# Mutating a minibinder against a bacterial L,D-TPase

A methionine on a loop between helices marked the site on the target, a bacterial L,D-TPase catalytic domain-containing protein.

Target sequence: MLIPIVFSVAVLLQAQAPAAQPPHPPERAAKANAALQLQVMLDRAGFSPGAIDGRMGANTRKALEQFHKQGHQDATAVPAVTQYHITREDAAGPFGAIPSDMMEQSKLPALGYASVLELLAERFHSVPALLQRLNPQAKFAAGEDITVPNVEAMVPPAPAPAVPAQKPPEQVQGARDEVRPERSQRRRAGGMQAASRGAGVPDDSRARTEWSQRRSAGGMQAASRGAGVPDDSRKAAVVTVVKRTSGLTVTDAGGRVLFYAPVTTGSEHDPLPIGEWKVRGVQFSPTFRYNPDLFWDADPTHSKATIPAGPNNPVGLVWIDLSKEHYGLHGTPEPSTVGKAQSHGCVRLTNWDALKLAGMVKPGTRVVFTE

Starting minibinder, 74 residues: DDEELEILSATRNEKGNLFILIIYKPGDKKAKIRYVMALKNGLIVEIEDIENDEESIEKAKERYEELKKKYADE

In silico complex, binder last:
Amino acid sequence: MLIPIVFSVAVLLQAQAPAAQPPHPPERAAKANAALQLQVMLDRAGFSPGAIDGRMGANTRKALEQFHKQGHQDATAVPAVTQYHITREDAAGPFGAIPSDMMEQSKLPALGYASVLELLAERFHSVPALLQRLNPQAKFAAGEDITVPNVEAMVPPAPAPAVPAQKPPEQVQGARDEVRPERSQRRRAGGMQAASRGAGVPDDSRARTEWSQRRSAGGMQAASRGAGVPDDSRKAAVVTVVKRTSGLTVTDAGGRVLFYAPVTTGSEHDPLPIGEWKVRGVQFSPTFRYNPDLFWDADPTHSKATIPAGPNNPVGLVWIDLSKEHYGLHGTPEPSTVGKAQSHGCVRLTNWDALKLAGMVKPGTRVVFTE
Amino acid sequence: DDEELEILSATRNEKGNLFILIIYKPGDKKAKIRYVMALKNGLIVEIEDIENDEESIEKAKERYEELKKKYADE
């Protein structure tokens, strides 16, 4: 009978849908959507789950616990995702691979993003893999409309004005995980994203500013509002870092929690310095003064170098300087490791969370490091 | 890489309300902390932390079904 053959051909013609893979169960899709909605809700409420990945991990658990304990919602009801139009400015670059070696990083003109995908993932406080899952057909090119997490977009800090450069302190490195045999085998696709790449030309154009400036251009929001931080009504009385939970809270004078974020703190080799400290200042787009003698696991062939500014700088987009010499609260090139790894003593946040925190603090703000 | 929370169930009704049942699984063998929640318009409107044991898992499933009924028409 020719009819069965014709039906087989018609089924193959209808296989323009990806018939090579079975459809996901509706239950699995519902769970992924629920996880993303929860993470977006928490982030907008000021209880950061870290880089949003649609996965129910330790950072999301801690953010949810803090949110539930607080009992307040200061968030707008929004869908989990929204549409974003990729601009020519987004795609302008320059983009390039960032070497993991600090000596090679020091030779680059800047530690910029490796791709438009990385840039947009950071802007929307998410991981690149999530943006790819939400946009399986996207090329991440100018003119495309893409689906992103519906969080407040990060606004990169404006370049510092030509204020006399302050010598950045040599820092106890907080931007890289301590080397351990099982952790040195990080997956290249997941762990070697632009976060571990660098640029290597010394550039001492930093200025010490509390917040570089706000701009409004045809409905664009101020930089502090883009990071989700209101101006002066949400200033920190105390910033508390808890080593045991790898969490940071910001409280006002009345003890109300204004902001929560996951952090990476020190290790047995370079412990978090327990005590009471103060903010000395905020440096946007910092350089990193690499001194291999400050690192117990440094490559013995390394020498001192200045690593240029950029989102993939070892301390990321902001350094919040503390009264403890060489210590700070800072961003990172590796947002997916926050809350999961150990540092060389400093407190690491995602660049998104670090910028939000920077808008909440000023010289003299109390910082408490506790067990 | 391992997730410490697991969404055991998630349902969205015709009104767009989202119901989530969560267990906490450190090390993949034993649930410790469980959440039952309802979201309206992307905001949590109900959240309950239910103690982690086998009796509490059944209690959480019952509460989950109660929330789905409570917000069926809201």
């Amino acid at each position: 009978m020719l009819i069965p053959i014709v039906f087989s051909v018609a089924v193959l013609l209808q296989a323009q849908a990806p018939a090579a893979q079975p459809p996901h169960p509706p239950e699995r899709a519902a769970k992924a959507n629920a996880a993303l909605q929860l993470q977006v809700m928490l982030d907008r409420a000021g209880f950061s789950p870290g880089a949003i990945d649609g996965r129910m991990g330790a950072n999301t658990r801690k953010a949810l616990e803090q949110f539930h304990k607080q009992g307040h919602q200061d968030a707008t009801a929004v869908p989990a995702v929204t549409q974003y139009h990729i601009t020519r400015e987004d795609a302008a670059g320059p983009f390039g691979a960032i070497p993991s070696d600090m000596m090679e990083q020091s030779k680059l003109p800047a530690l910029g993003y490796a791709s438009v995908l990385e840039l947009l993932a950071e802007r929307f406080h998410s991981v690149p893999a999530l943006l790819q899952r939400l946009n399986p057909q996207a090329k991440f090119a100018a003119g495309e409309d893409i689906t992103v997490p519906n969080v407040e977009a990060m606004v990169p800090p404006a370049p510092a004005p030509a204020v006399p450069a302050q010598k950045p302190p040599e820092q106890v490195q907080g931007a890289r995980d301590e080397v351990r045999p099982e952790r040195s085998q990080r997956r290249r696709a997941g762990g070697m994203q632009a976060a571990s790449r660098g640029a290597g030309v010394p550039d001492d154009s930093r200025a010490r500013t509390e917040w570089s400036q706000r701009r409004s251009a045809g409905g664009m929001q101020a930089a502090s509002r883009g990071a989700g931080v209101p101006d002066d009504s949400r200033k920190a009385a105390v910033v508390t870092v808890v080593k045991r939970t790898s969490g940071l809270t910001v409280t006002d004078a009345g003890g109300r929690v204004l902001f929560y974020a996951p952090v990476t703190t020190g290790s047995e080799h370079d412990p978090l310095p327990i005590g009471e400290w103060k903010v000395r200042g905020v440096q946007f787009s910092p350089t990193f003064r690499y001194n291999p003698d400050l690192f117990w696991d440094a490559d013995p062939t390394h020498s001192k170098a200045t690593i240029p500014a950029g989102p993939n700088n070892p301390v990321g987009l902001v350094w919040i300087d503390l009264s403890k010499e060489h210590y700070g609260l800072h961003g990172t090139p590796e947002p997916s490791t926050v809350g999961k790894a150990q540092s060389h003593g400093c407190v690491r946040l995602t660049n998104w969370d670090a910028l939000k925190l920077a808008g909440m603090v000023k010289p003299g703000t109390r910082v408490v490091f506790t067990e | 890489d391992d997730e410490e929370l697991e969404i055991l169930s998630a349902t969205r009704n015709e009104k767009g309300n989202l119901f989530i049942l969560i267990i906490y699984k450190p090390g993949d063998k034993k649930a410790k902390i469980r959440y039952v929640m309802a979201l309206k318009n992307g905001l949590i409107v109900e959240i309950e932390d239910i103690e982690n044991d086998e009796e509490s898992i059944e209690k959480a499933k019952e509460r989950y079904e109660e929330l789905k009924k409570k917000y069926a028409d809201e």

The binder's N-terminal loop formed backbone hydrogen bonds with that methionine, target M56, while its four strands lay against the neighbouring helices. All structures and outcomes here were predicted by computation, and none was tested experimentally. Each step mutated the template, meaning the best design so far, and only improvements were carried forward.

## 1. R34→F and L43→F

Binder R34, on strand 3, had no lasting target contact; L43, on strand 4, touched target M41, A75 and A77. Predicted binding was stronger, and this variant became the template. F43 reached target F67 instead of A77, while F34 stayed unengaged. Aromatic packing in this hydrophobic patch plausibly helped, though neither mutation was tested alone.

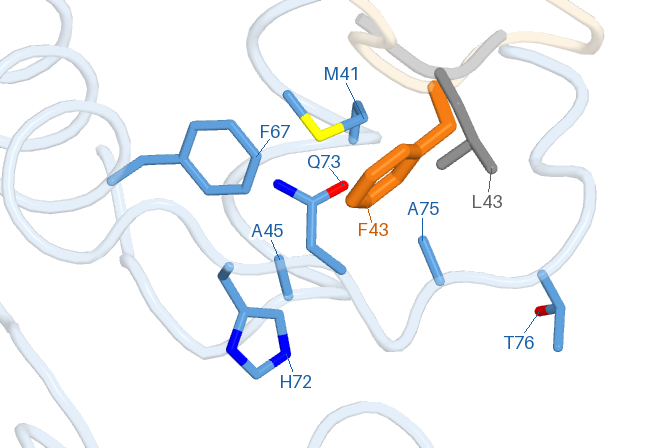
L43→F near target M41, F67 and A75, with the old side chain gray, the new one orange and target residues blue. Each close-up shows one of several predicted models, with close polar atoms joined by dashes; the description keeps to bonds found in a majority of the models.

## 2. L5→Q and I47→R

Loop residue L5 lay against target M56, G57 and R61, and I47, on strand 4, against target L64 and H68. The variant was a far weaker predicted binder than the template. It could not be placed reliably, perhaps because polar groups had replaced hydrophobic contacts.

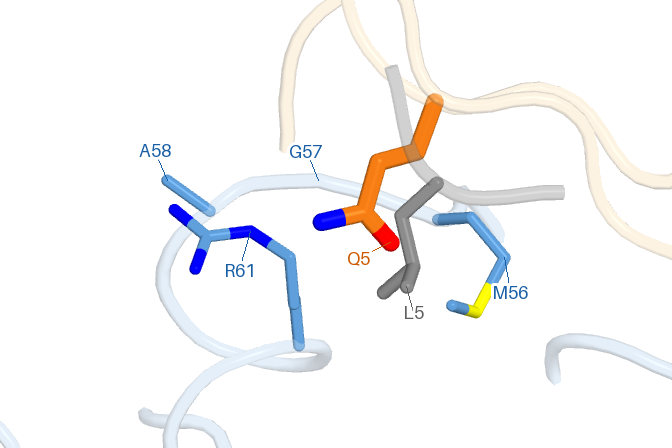
L5→Q near target M56, G57 and R61.

## 3. L8→V and L18→Y

L8, on strand 1, grazed target K31; L18, on strand 2, rested on target A34 and Q37. The mutations left the modelled hold much looser. V8 still grazed K31 and Y18 added target N33, so the contacts did not explain the loss.

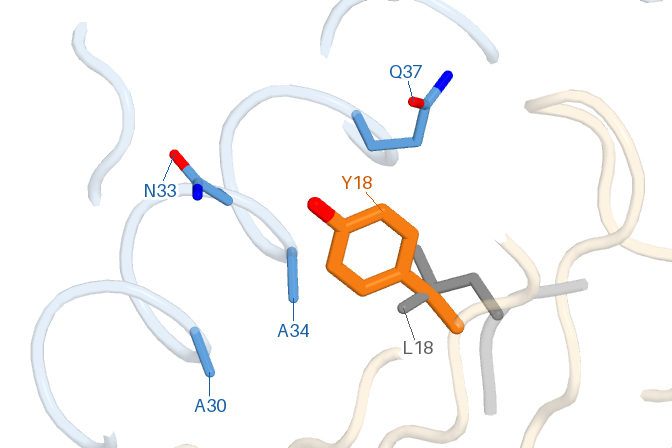
L18→Y near target N33, A34 and Q37.

## 4. L18→V and Y24→W

On strand 2, L18 met target A34 and Q37, and Y24 hydrogen-bonded to target R61. Introducing the pair sharply lowered computed binding. V18 scarcely reached its partners, and W24 touched R61 without the hydrogen bond. The shorter side chain, the missing hydroxyl or both could have been responsible.

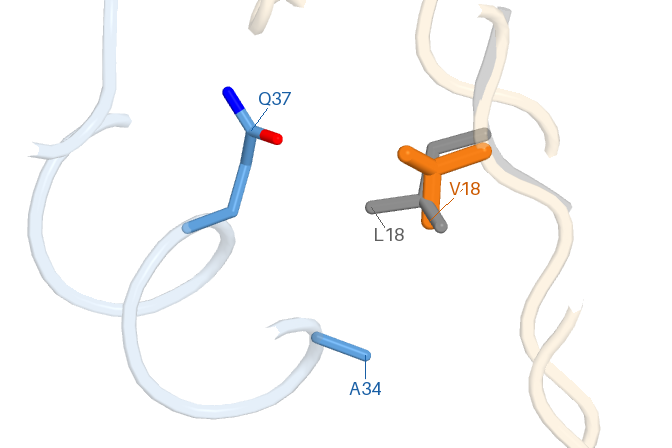
L18→V near target A34 and Q37.

## 5. I7→M and F43→M

I7, on strand 1, nestled among target K31, A34, A35 and M56; F43 touched target M41, F67 and A75. The variant lost predicted affinity. M7 kept the isoleucine's contacts, but M43 traded target F67 for A77, suggesting that the ring had been useful.

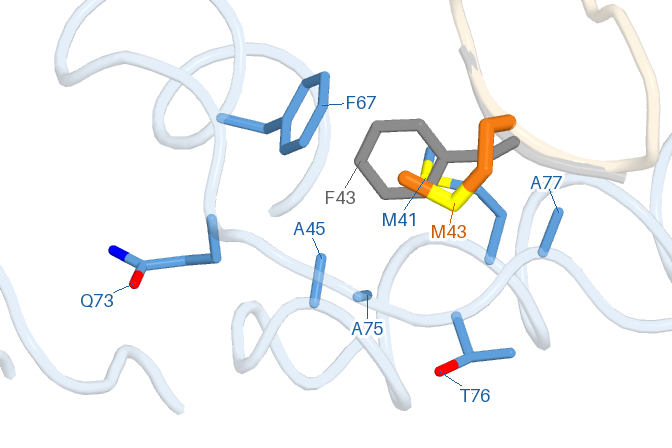
F43→M near target M41, F67 and A77.

## 6. I7→V and S9→Y

Besides its packing, I7 made a backbone hydrogen bond to target K31, which nearby S9 brushed. With these mutations, the modelled hold loosened greatly. V7 lost that bond along with target A34 and A35, while Y9 only skimmed target E27 and K31. Valine probably filled the space less well.

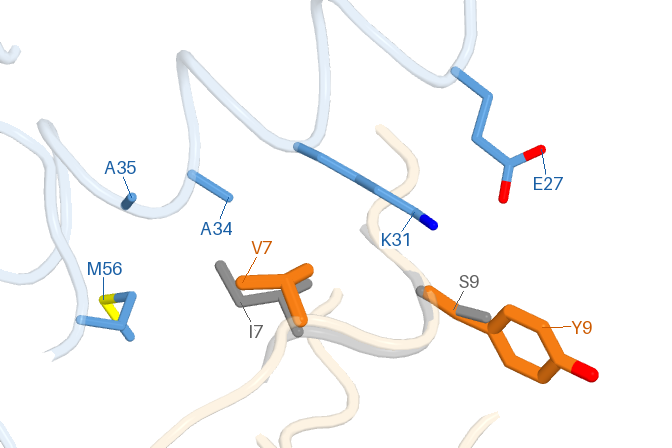
I7→V and S9→Y near target E27, K31, A34 and A35.

## 7. E3→A and F43→W

Loop residue E3 touched target A58 and formed a salt bridge with target R61; F43 occupied the target's M41 and F67 patch. Predicted binding was far weaker than the template's. No dependable pose emerged, leaving lost charge pairing and an oversized ring as conjectures.

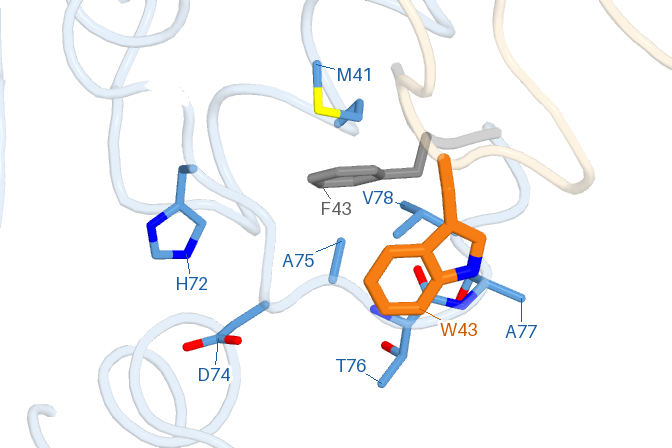
F43→W laid onto the earlier design's pose, near target M41, H72 and A75.

## 8. S9→E and Y35→N

S9 brushed target K31; Y35, on strand 3, leaned on target L64 and hydrogen-bonded to target E65. Set against the template, the variant was a weaker predicted binder. E9 found no stable partner and N35 merely grazed target H68, so losing the tyrosine's reach may have mattered.

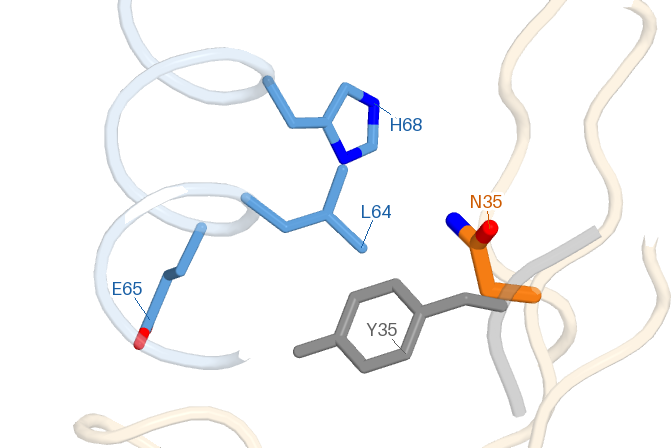
Y35→N near target L64, E65 and H68.

## 9. L5→M and D73→G

L5 contacted target M56, G57 and R61, whereas D73, in the binder's tail, had no regular partner. The pair left the computed hold about as it was, and the template stayed. M5 retained M56 and R61, apparently an adequate hydrophobic substitute.

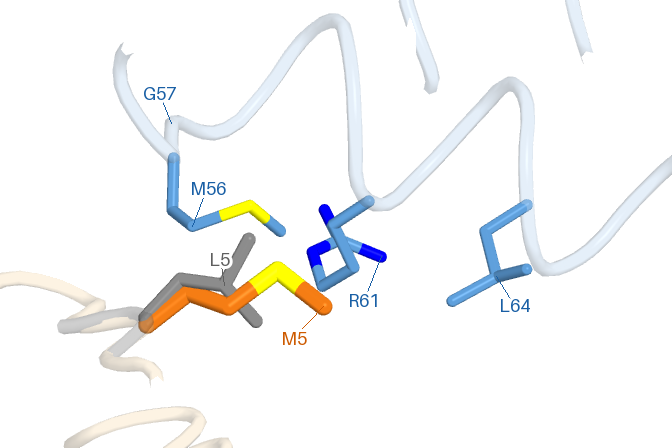
L5→M near target M56, G57 and R61.

## 10. L5→G and R12→E

L5 sat against the target's M56 loop, and R12, on strand 1, lightly touched target Q37. Introducing both left predicted binding roughly intact, without replacing the template. E12 disengaged, but G5 and binder Y24 gained hydrogen bonds to the M56 backbone, possibly offsetting the missing leucine.

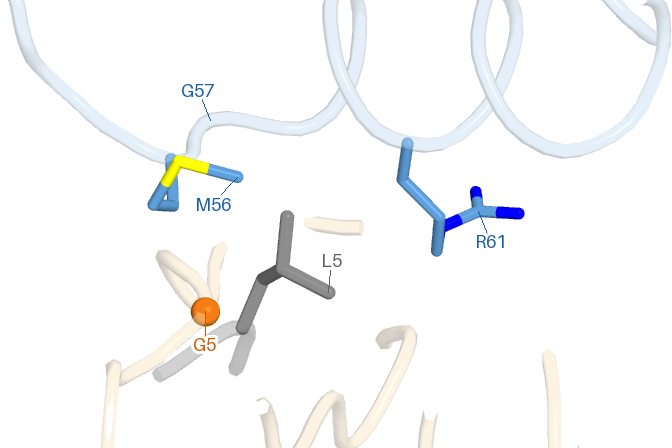
L5→G near target M56, G57 and R61.

## 11. L5→M and I23→K

L5 touched target M56, G57 and R61; I23, on strand 2, made no persistent target contact. The variant suffered a large loss of predicted affinity. M5 packed as in step 9, where it was tolerated, which implicated K23. The lysine stayed off the interface and may have disturbed the binder's fold.

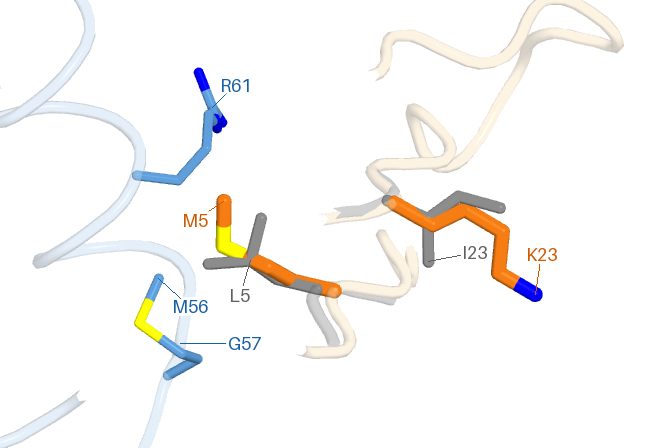
L5→M and I23→K, with target M56, G57 and R61.

## 12. I7→L and F43→V

I7 lay by target K31, A34, A35 and M56, and F43 by target M41, F67 and A75. With this pair, the modelled hold slackened severely. L7 lost both alanines and the hydrogen bond to K31, while V43 reached only target A77. Hydrophobicity without a matching shape seemed insufficient.

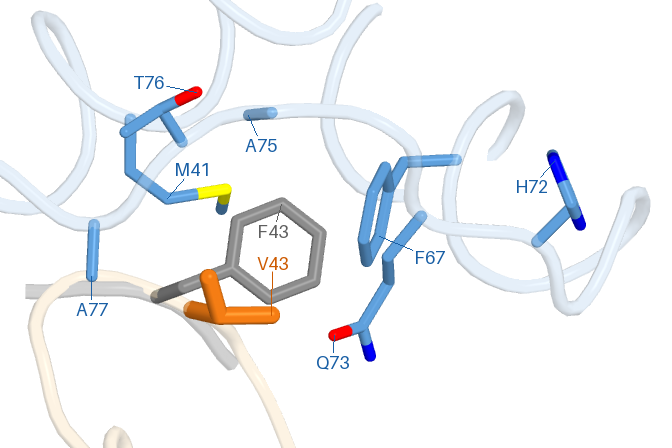
F43→V near target M41, F67 and A77.

## 13. S9→G and I22→K

S9 skimmed target K31, and I22, on strand 2, skimmed target L38, M56 and L64. Computed binding was far weaker than the template's. The binder sat differently, with neither new residue engaged. A charge facing hydrophobic residues, or a flexible glycine within a strand, could have upset the fit.

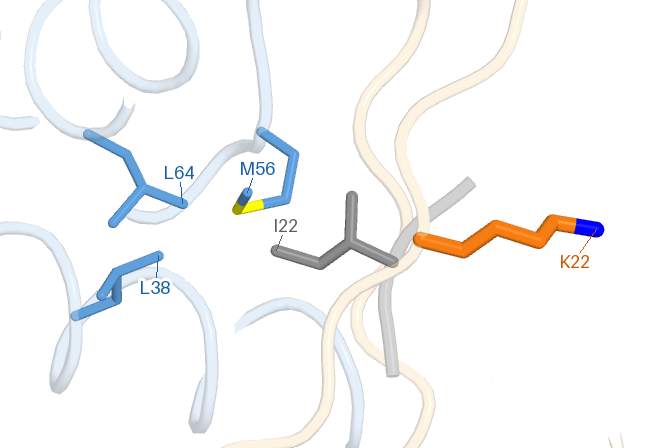
I22→K near target L38, M56 and L64.

## 14. L8→Y and N41→L

L8 grazed target K31; loop residue N41 touched target A77 and shared a backbone hydrogen bond with target V78. The variant was a stronger predicted binder and became the template. Y8 only brushed target E27 and K31, and L41 had no lasting contact, but the pose shifted. Binder F34 gained target R61 and L64, Y35 left L64, and L5 gained a backbone hydrogen bond with target M56. The benefit may have come from this reseating, with neither mutation separately creditable.

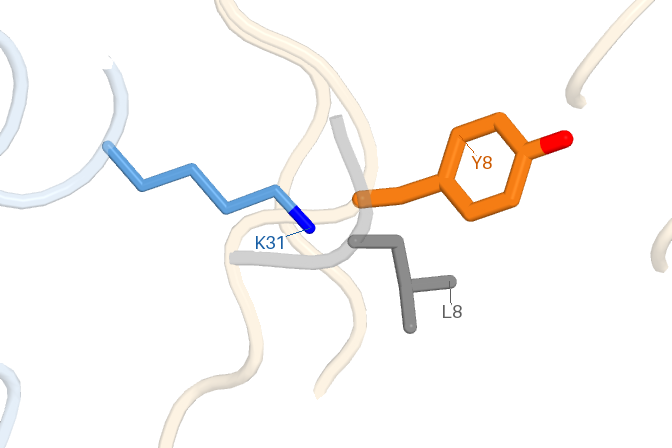
L8→Y near target K31.

## 15. D2→E and Y24→I

Loop residue D2 lightly touched target R55, M56, G57 and K340, while Y24 rested on target R61. The mutations left the predicted hold looser than the new template's. E2 disengaged and I24 kept R61, but binder I22 and V36 lost target M56 and L38, respectively, hinting at poorer seating of the sheet.

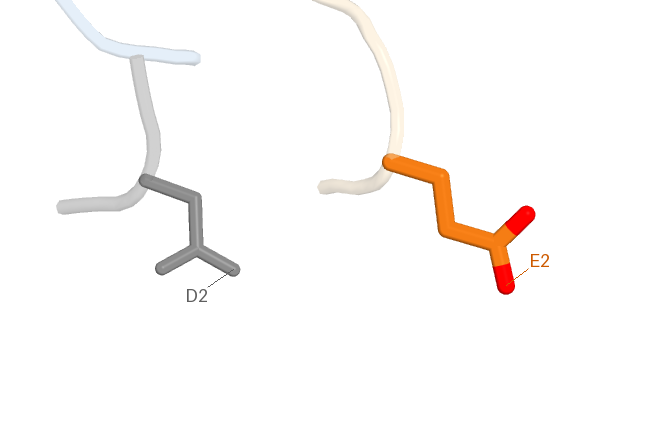
D2→E, with the old binder laid onto the new pose and no target residue close enough to draw.

## The final design and what the target favored

The best design came from step 14 and carried L8→Y, R34→F, N41→L and L43→F. Its predicted binding was far better than the starting design's, with a confidently modelled interface.

Final sequence: DDEELEIYSATRNEKGNLFILIIYKPGDKKAKIFYVMALKLGFIVEIEDIENDEESIEKAKERYEELKKKYADE

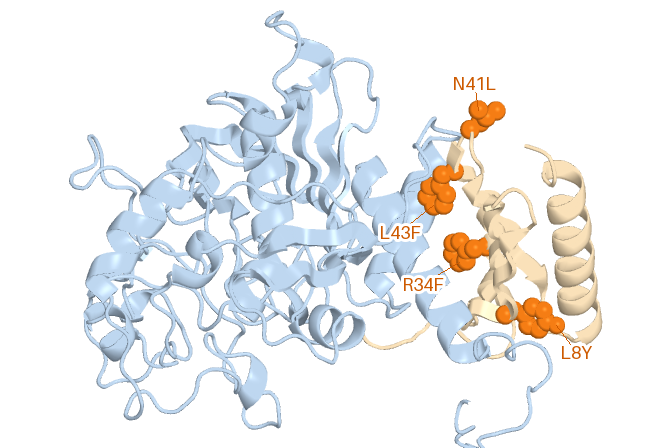
The final complex, with the target pale blue, the binder pale orange and side chains that differ from the start as orange spheres.

The predictions favored a closely fitted hydrophobic sheet face, although paired mutations left individual preferences as inferences. Phenylalanine suited binder position 43, against target L38, M41, L42, F67 and A75. Isoleucine suited position 7, against target K31, A34, A35 and M56. Binder F34, V45 and I47 covered the target helix from R61 to H68, while leucine at 18 and tyrosine at 24 met target Q37 and R61.

At target M56, the favored design used backbone hydrogen bonds from binder E4 and L5, with acidic E4 also pairing with target R61; position 5 tolerated methionine or glycine. The predictions disfavored variants that reshaped binder positions 7, 18 or 24, replaced F43, shortened Y35, or put positive charges in place of I22, I23 or I47.